# Tuning a minibinder against an NYN domain-containing protein

The surface covered by this binder combines exposed strands, neighbouring loops and helices, and it offers aromatic rings, backbone groups and charged side chains to a partner. It belongs to an NYN domain-containing protein from Pseudonocardiaceae, and the sequence used may be just one domain of that protein.

Target sequence: MDATDKVLLIDVENAVGPNQPRPRVLRTRVSALVAAAGPVHHVMASYSHQDAHEDFTLSVLAELGVAAWRVPRHANAAEHALLCHARYAHQQGCRSFAVASADRAFTALGDYGDFEVLIWEDQPVSARLQTCARQVVRVPRPVLTPVCAVR

Starting binder: MSKVEKLQKKLKKLQKELQKNIDKISKDDEDNLKELEKMMKKALKKLKKAEKEGADEKEFEKAAMKLASLMMLFETILQMGEEEEEEKEKNQ

Computed backbone of the complex, before any changes:
């Protein structure tokens, strides 16, 4: 990698929702975030999964071409994984990041390069994160209209 | 050496690193690395097929980048696991 490459980091719990979001919701929201980030070297996501059910989150992310790291459901596990990947990418020459999360923990991305924050138009964002980020991009939340509800 | 051969060689290296470190990594990390290995194998198979069938350059590069990104995540998880093990040894 080199300094012109950008990596998109997605915190699925923050950006999409906790507890195995439905495949249609996951697919639609992740696609919107990837489009909003523009050209990137790759997309990496972290998500939690804690039960014996099939991991459809992994399957959907794989379909979208998103590298996925499953983390335990505890505080800051997703943030730690994403920051570890940013550090690894930085060691490989990356100096530019986009993060889909409003969590203030991502101010630490400034140690690895400049970064922009992708959040939904209606999502609150940490003041510390907004101050540290090069840009906060507010993404329109995709509309998911139930087929049977039209009438 | 072709791009496919370079990536295949790196995949074999990462598989060896997993086996070498399997007793030192957490169960959660082992599970993630095994799923990534499976995905990397599948991505490499698709990349070889695209090369053999003469896919256009954009399609080939997209497949190669998908494989490379999985490898980068695999290395991230290995690096974090090594660092956590080193921290435990210092605290003993």
């Amino acid at each position: 990698m080199d300094a012109t490459d950008k990596v998109l980091l997605i915190d699925v719990e923050n950006a999409v929702g906790p507890n195995q979001p439905r495949p249609r919701v996951l697919r639609t929201r992740v696609s919107a975030l990837v489009a909003a980030a523009g050209p990137v070297h790759h997309v990496m996501a972290s998500y939690s999964h804690q039960d014996a059910h099939e991991d459809f989150t992994l399957s959907v992310l794989a379909e979208l071409g998103v590298a996925a790291w499953r983390v335990p459901r505890h505080a800051n596990a997703a943030e730690h994984a994403l920051l570890c990947h940013a550090r690894y990418a930085h060691q490989q020459g990356c100096r530019s990041f986009a993060v889909a999360s409003a969590d203030r923990a991502f101010t630490a991305l400034g140690d690895y390069g400049d970064f922009e924050v992708l959040i939904w138009e209606d999502q609150p964002v940490s003041a510390r994160l907004q101050t540290c980020a090069r840009q906060v991009v507010r993404v329109p939340r995709p509309v998911l209209t139930p087929v049977c509800a039209v009438r | 050496m072709s791009k496919v051969e370079k990536l295949q060689k790196k995949l074999k290296k990462l598989q060896k690193e997993l086996q070498k470190n399997i007793d030192k990594i957490s169960k959660d990390d082992e599970d993630n690395l095994k799923e990534l290995e499976k995905m990397m194998k599948k991505a490499l198979k698709k990349l070889k097929k695209a090369e053999k069938e003469g896919a256009d350059e954009k399609e080939f590069e997209k497949a190669a980048m998908k494989l490379a990104s999985l490898m980068m995540l695999f290395e991230t998880i290995l690096q974090m696991g090594e660092e956590e093990e080193e921290e435990k040894e210092k605290n003993q």

The 92-residue binder met the target mainly through its third helix, with help from its second. All structures and effects here came from computer prediction, and none was measured. A script chose the mutations, and each design was built on and compared with the reference, meaning the best design up to that point. Mutations always refer to the binder.

1. E75→R/E84→Q was predicted to make the binder less potent than the starting reference. On helix 3, E75 had packed against the target's Y88 and hydrogen-bonded to it, whereas arginine kept only the packing. Binder position 84 lost a faint touch on the target's H80. Added positive charge near the target's R87 may have been unwelcome, but the two mutations were not tested separately.

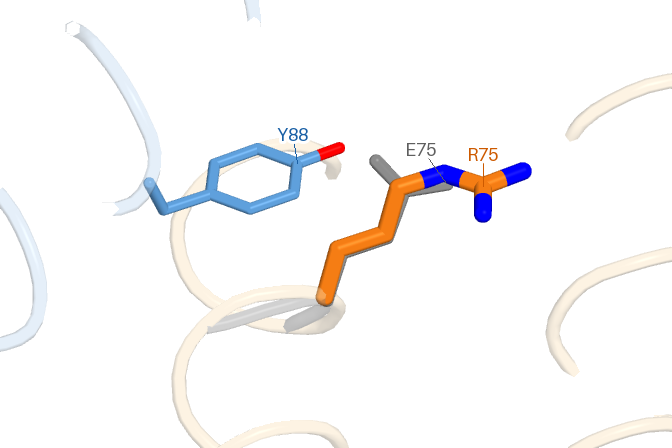
E75→R beside the target's Y88, with the old side chain in gray, the new one in orange and target residues in blue. Only one of the repeated predictions is pictured each time, with dashes for its possible hydrogen bonds; the text follows the consensus of the predictions, so the two can differ.

2. With L73→E/T76→N, the modelled binder was far looser than the reference. L73 had nestled among the target's M44, A67, A68 and W69. T76 had lain against the target's W69, C84, H85 and Y88, with a hydrogen bond to H85. The model could not place this variant reliably. Burying a charge in the leucine's greasy patch would plausibly be costly, though the asparagine may have contributed too.

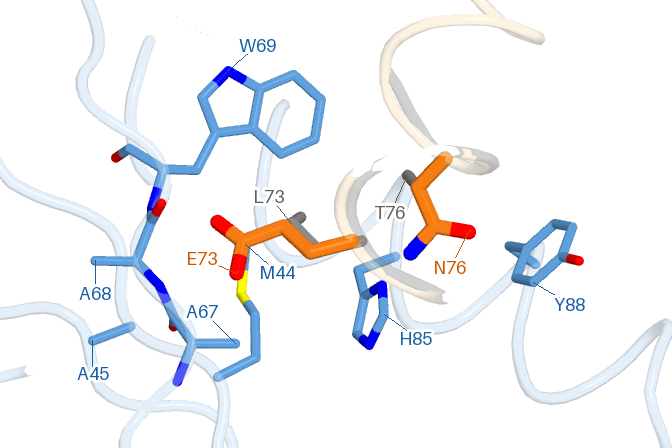
L73→E/T76→N laid onto the earlier design's pose, near target residues including M44, A67, W69 and H85.

3. T76→I/E83→I was expected to weaken the complex greatly. Again no trustworthy pose emerged. Isoleucine has neither the hydroxyl that T76 offered the target's H85 nor the charge that paired E83 with the target's R87, so either loss could have mattered.

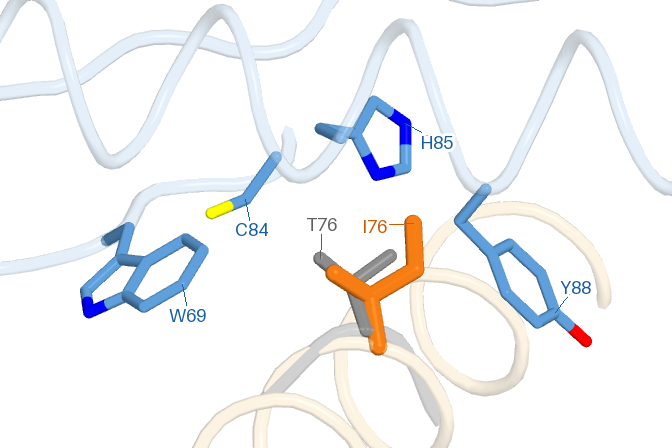
T76→I laid onto the earlier design's pose, among the target's W69, C84, H85 and Y88.

4. L70→E/T76→V seemed to hurt predicted binding badly. The binder's position became uncertain. Valine is nearly threonine's shape with a methyl in place of the hydroxyl, which hinted that shape alone was insufficient. However, glutamate also put a charge where L70 had rested on the target's A67.

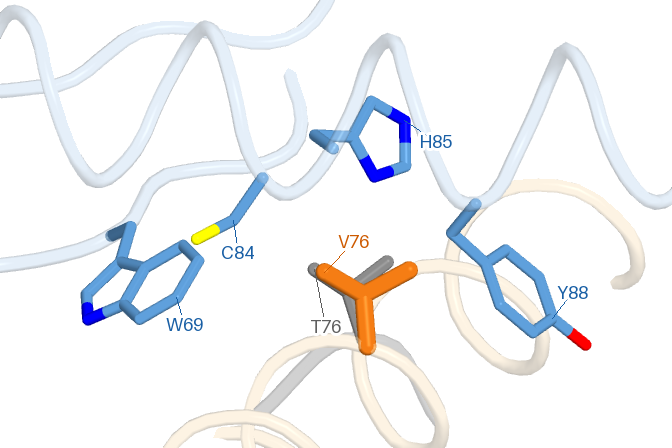
T76→V laid onto the earlier design's pose, with the target's W69, C84, H85 and Y88.

5. Consider L70→M/T76→L, which made computed binding much worse. Methionine only grazed the target's A67. Leucine still packed on the target's W69, H85 and Y88, but without the hydrogen bond. Binder D31 gained a salt bridge to the target's R70, while E75, Q79 and E83 lost contacts with the target's Y88, Q91 and R87, respectively. The bulkier leucine may have nudged that end of the helix away.

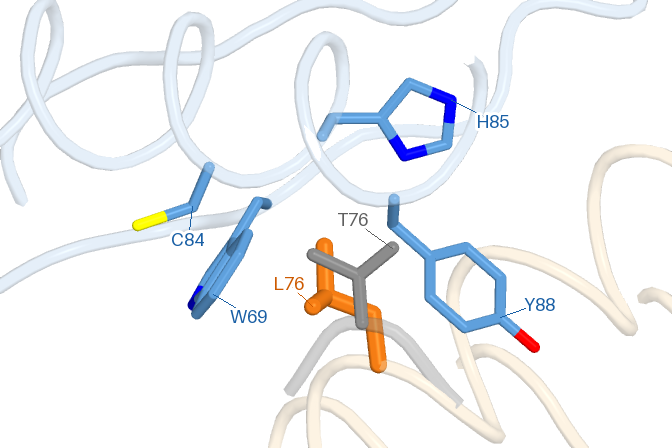
T76→L next to the target's W69, C84, H85 and Y88.

6. The model's guess was that D28→E/M65→Q strengthened binding. M65 had simply leaned on the target's H41. Glutamine packed on the target's H41 and H42 and hydrogen-bonded to the backbone of V40 and H41, a natural use for an amide beside an exposed loop. On helix 2, the longer E28 turned a slight touch on the target's P72 into packing. Either could have helped, and the pair became the reference.

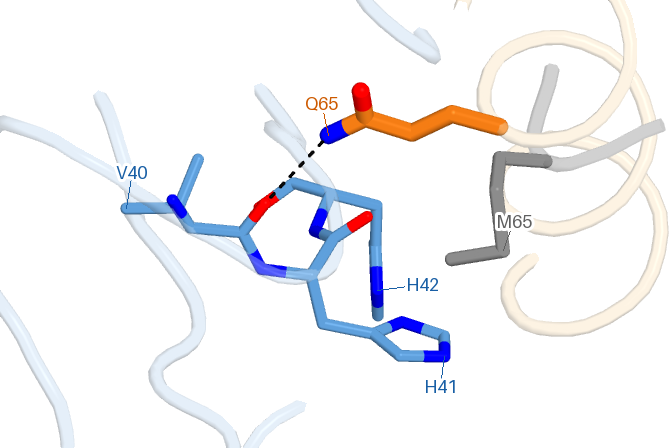
M65→Q alongside the target's V40, H41 and H42.

7. Q65→A/E75→Q/I77→V left the binder far less potent in the prediction. Alanine gave up the loop contacts that Q65 had made. Q75 packed on the target's Y88 without a hydrogen bond, V77 still met the target's W69, and T76 slipped off Y88. Losing the loop anchor was a likely cause, though it was not isolated.

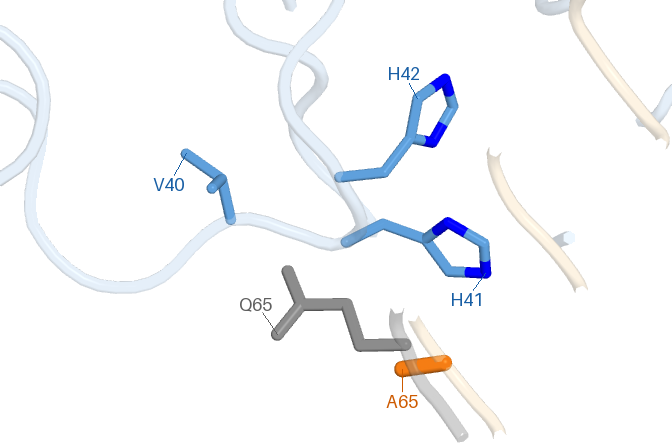
Q65→A near the target's V40, H41 and H42.

8. Evaluating N32→Q/M80→Q/E82→I gave a binder modelled as tighter than the reference. Q32 kept the hydrogen bond to the backbone of the target's R70 and also packed on that residue, while binder E35 gained a salt bridge to it. Binder position 80 traded packing on the target's W69 for packing on C84 and hydrogen bonds to the target's H80 and R87. Position 82 had no lasting contact before or after. Long amides apparently suited these polar edges, and all three mutations were carried forward.

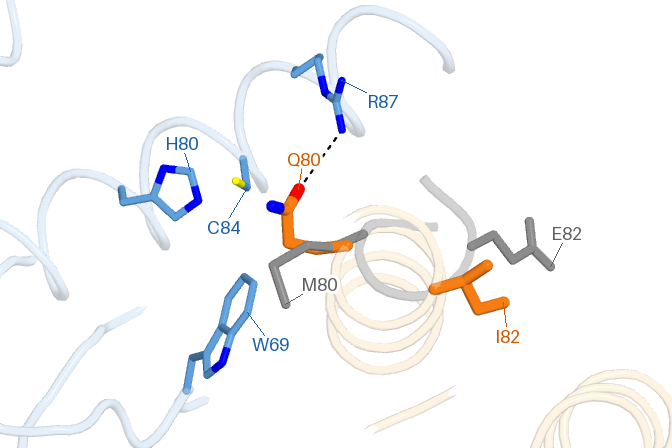
M80→Q/E82→I, with the target's W69, H80, C84 and R87.

9. L70→K/L73→F/E84→D was expected to leave a much weaker complex. No dependable pose was available to explain why. Lysine brought charge to the contact with the target's A67, and phenylalanine may have been too big for the site L73 filled beside the target's M44 and W69. Binder E84 had only brushed the target's H80.

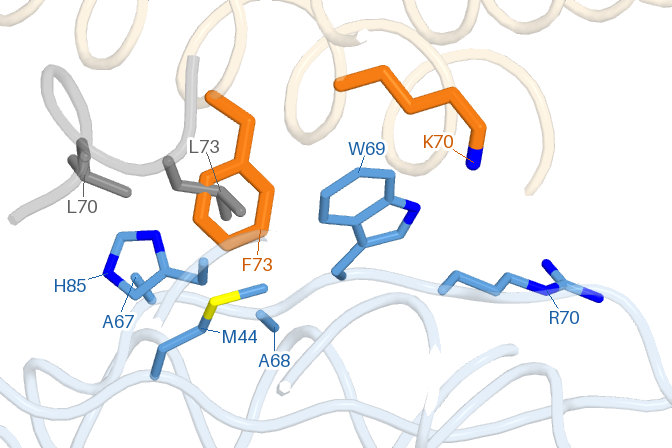
L70→K/L73→F laid onto the earlier design's pose, near target residues including M44, A67 and W69.

10. E35→D/M39→Q/E75→F seemed to matter little for predicted binding. Both helix 2 positions loosened their hold on the target's L58, and the salt bridge to the target's R70 disappeared. F75 packed on the target's Y88 without a hydrogen bond. Elsewhere, gains such as hydrogen bonds from binder S69 to the target's V43 backbone and from E83 to Y88 may have offset losses, including Q79's bond to the target's Q91. The reference stayed.

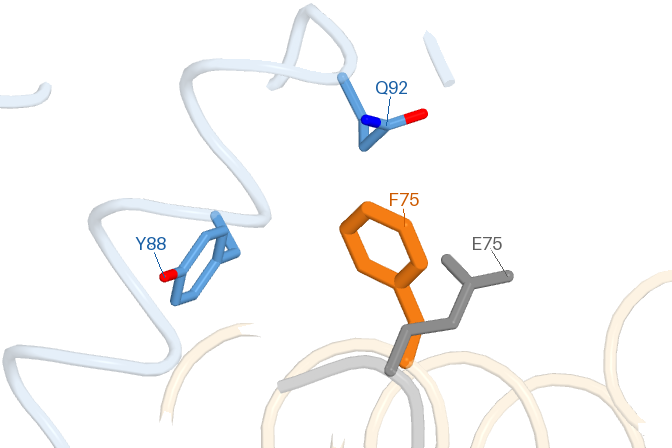
E75→F beside the target's Y88 and Q92.

11. Take T76→A/Q79→A, which sharply worsened computed binding. A76 retained only packing on the target's Y88, and A79 no longer reached the target's Q91. The Q91 bond had also vanished in design 10 with little net effect, so suspicion fell more on position 76, where smallness without a hydroxyl seemed inadequate.

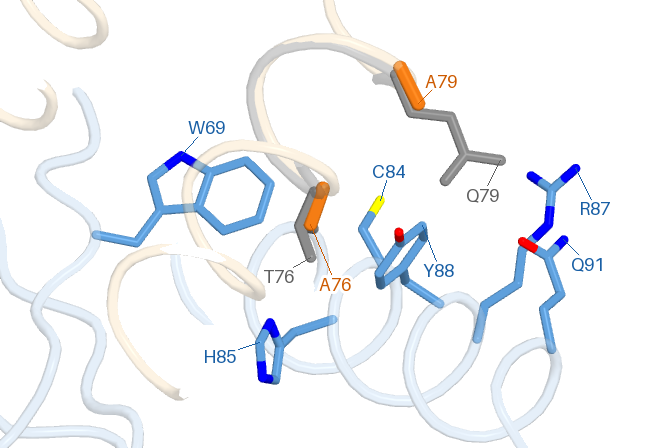
T76→A/Q79→A, with target residues including W69, H85, Y88 and Q91.

12. By the model's estimate, Q32→K/M39→F weakened binding. Lysine lost the backbone hydrogen bond to the target's R70 and only skimmed W69 and R70, perhaps repelled by the arginine. F39 packed on the target's L58 as methionine had, but binder E35 lost both L58 and R70. A new contact between M72 and the target's H85 evidently did not compensate.

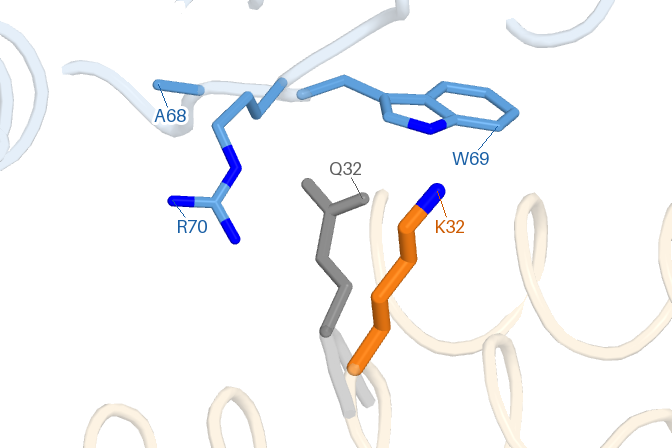
Q32→K near the target's A68, W69 and R70.

13. I77→E/Q79→P was predicted to cost the binder much of its potency. E77 still lay on the target's W69, now bringing charge to an aromatic face. Proline dropped the bond to the target's Q91 and probably strained helix 3. Binder D29, Q32 and L33 moved onto W69 as T76 left it, and E35 lost its contacts, suggesting a shifted fit.

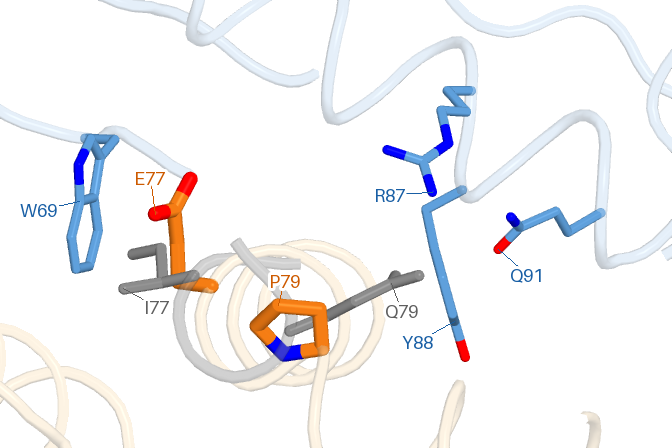
I77→E/Q79→P, with the target's W69, R87, Y88 and Q91.

14. L73→N/E83→K produced a far looser binder in the model. The pose was unreliable, so any explanation is tentative. Asparagine put a polar group into the leucine's hydrophobic site, and lysine replaced the salt bridge to the target's R87 with a like charge.

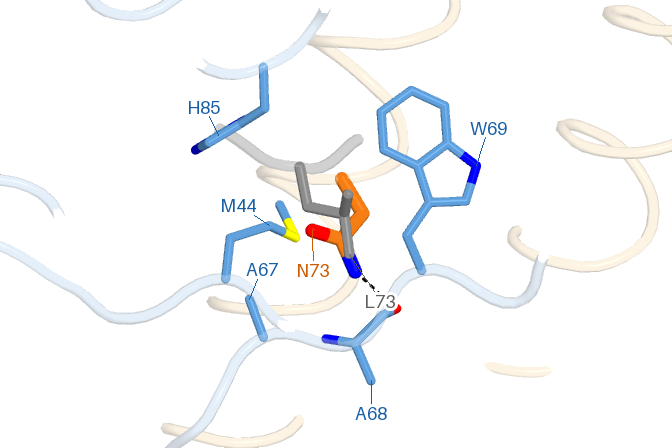
L73→N laid onto the earlier design's pose, near the target's M44, A67, A68, W69 and H85.

15. A68→T/T76→S was expected to strengthen the complex. Serine kept the hydrogen bond to the target's H85 and the packing on W69 and H85, while giving up C84 and Y88. Binder position 68, previously out of contact, just reached the target's H41. Binder S69 exchanged packing on the target's H42 for a hydrogen bond to the V43 backbone. Keeping a hydroxyl with less bulk may have let the helix settle, although T68 could share the credit. Both mutations were kept.

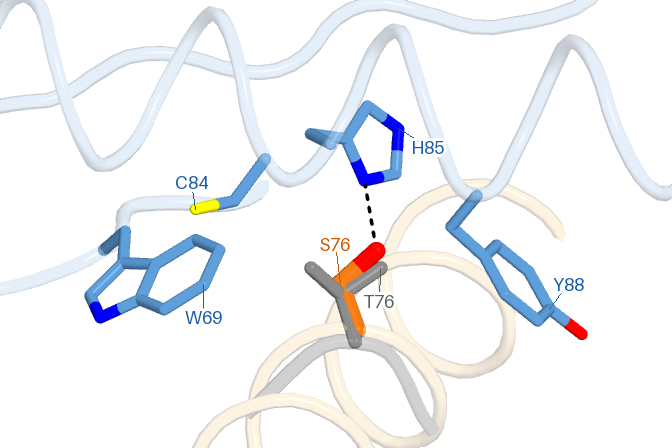
T76→S among the target's W69, C84, H85 and Y88.

Design 15 was the overall best, with a confidently modelled interface and far better predicted binding than the start. It carried D28→E/N32→Q/M65→Q/A68→T/T76→S/M80→Q/E82→I.

Final binder: MSKVEKLQKKLKKLQKELQKNIDKISKEDEDQLKELEKMMKKALKKLKKAEKEGADEKEFEKAAQKLTSLMMLFESILQQGIEEEEEKEKNQ

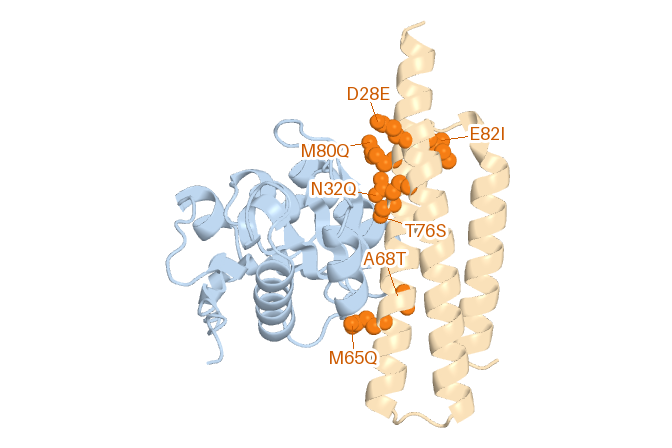
The final complex, with the target in pale blue, the binder in pale orange and side chains that differ from the start as orange spheres.

## What this target wants

The predictions favored a hydrophobic centre on helix 3: L70 on the target's A67, L73 among its M44, A67, A68 and W69, I77 on W69, and M72 against M1, H42 and Y88. Beside this centre, binder position 76 did best with a small hydroxyl side chain bonded to the target's H85. Every design with something other than serine or threonine there fared far worse, although each also carried another mutation.

Around the edges, the predictions favored polar side chains. Binder Q32 and Q65 reached the target's backbone at R70 and V40, S69 did so at V43, and E83 paired with the target's R87. Glutamine also suited binder position 80, though in the final model it packed on the target's W69 and C84 without its earlier hydrogen bonds. Binder positions 35, 39 and 75 appeared more forgiving.

The computed results argued against charge at binder positions 70 and 77, polar or bulkier replacements for L73, lysine facing the target's R70 or R87, and proline within helix 3. Because mutations always came in groups, these remain inferred preferences to test one at a time.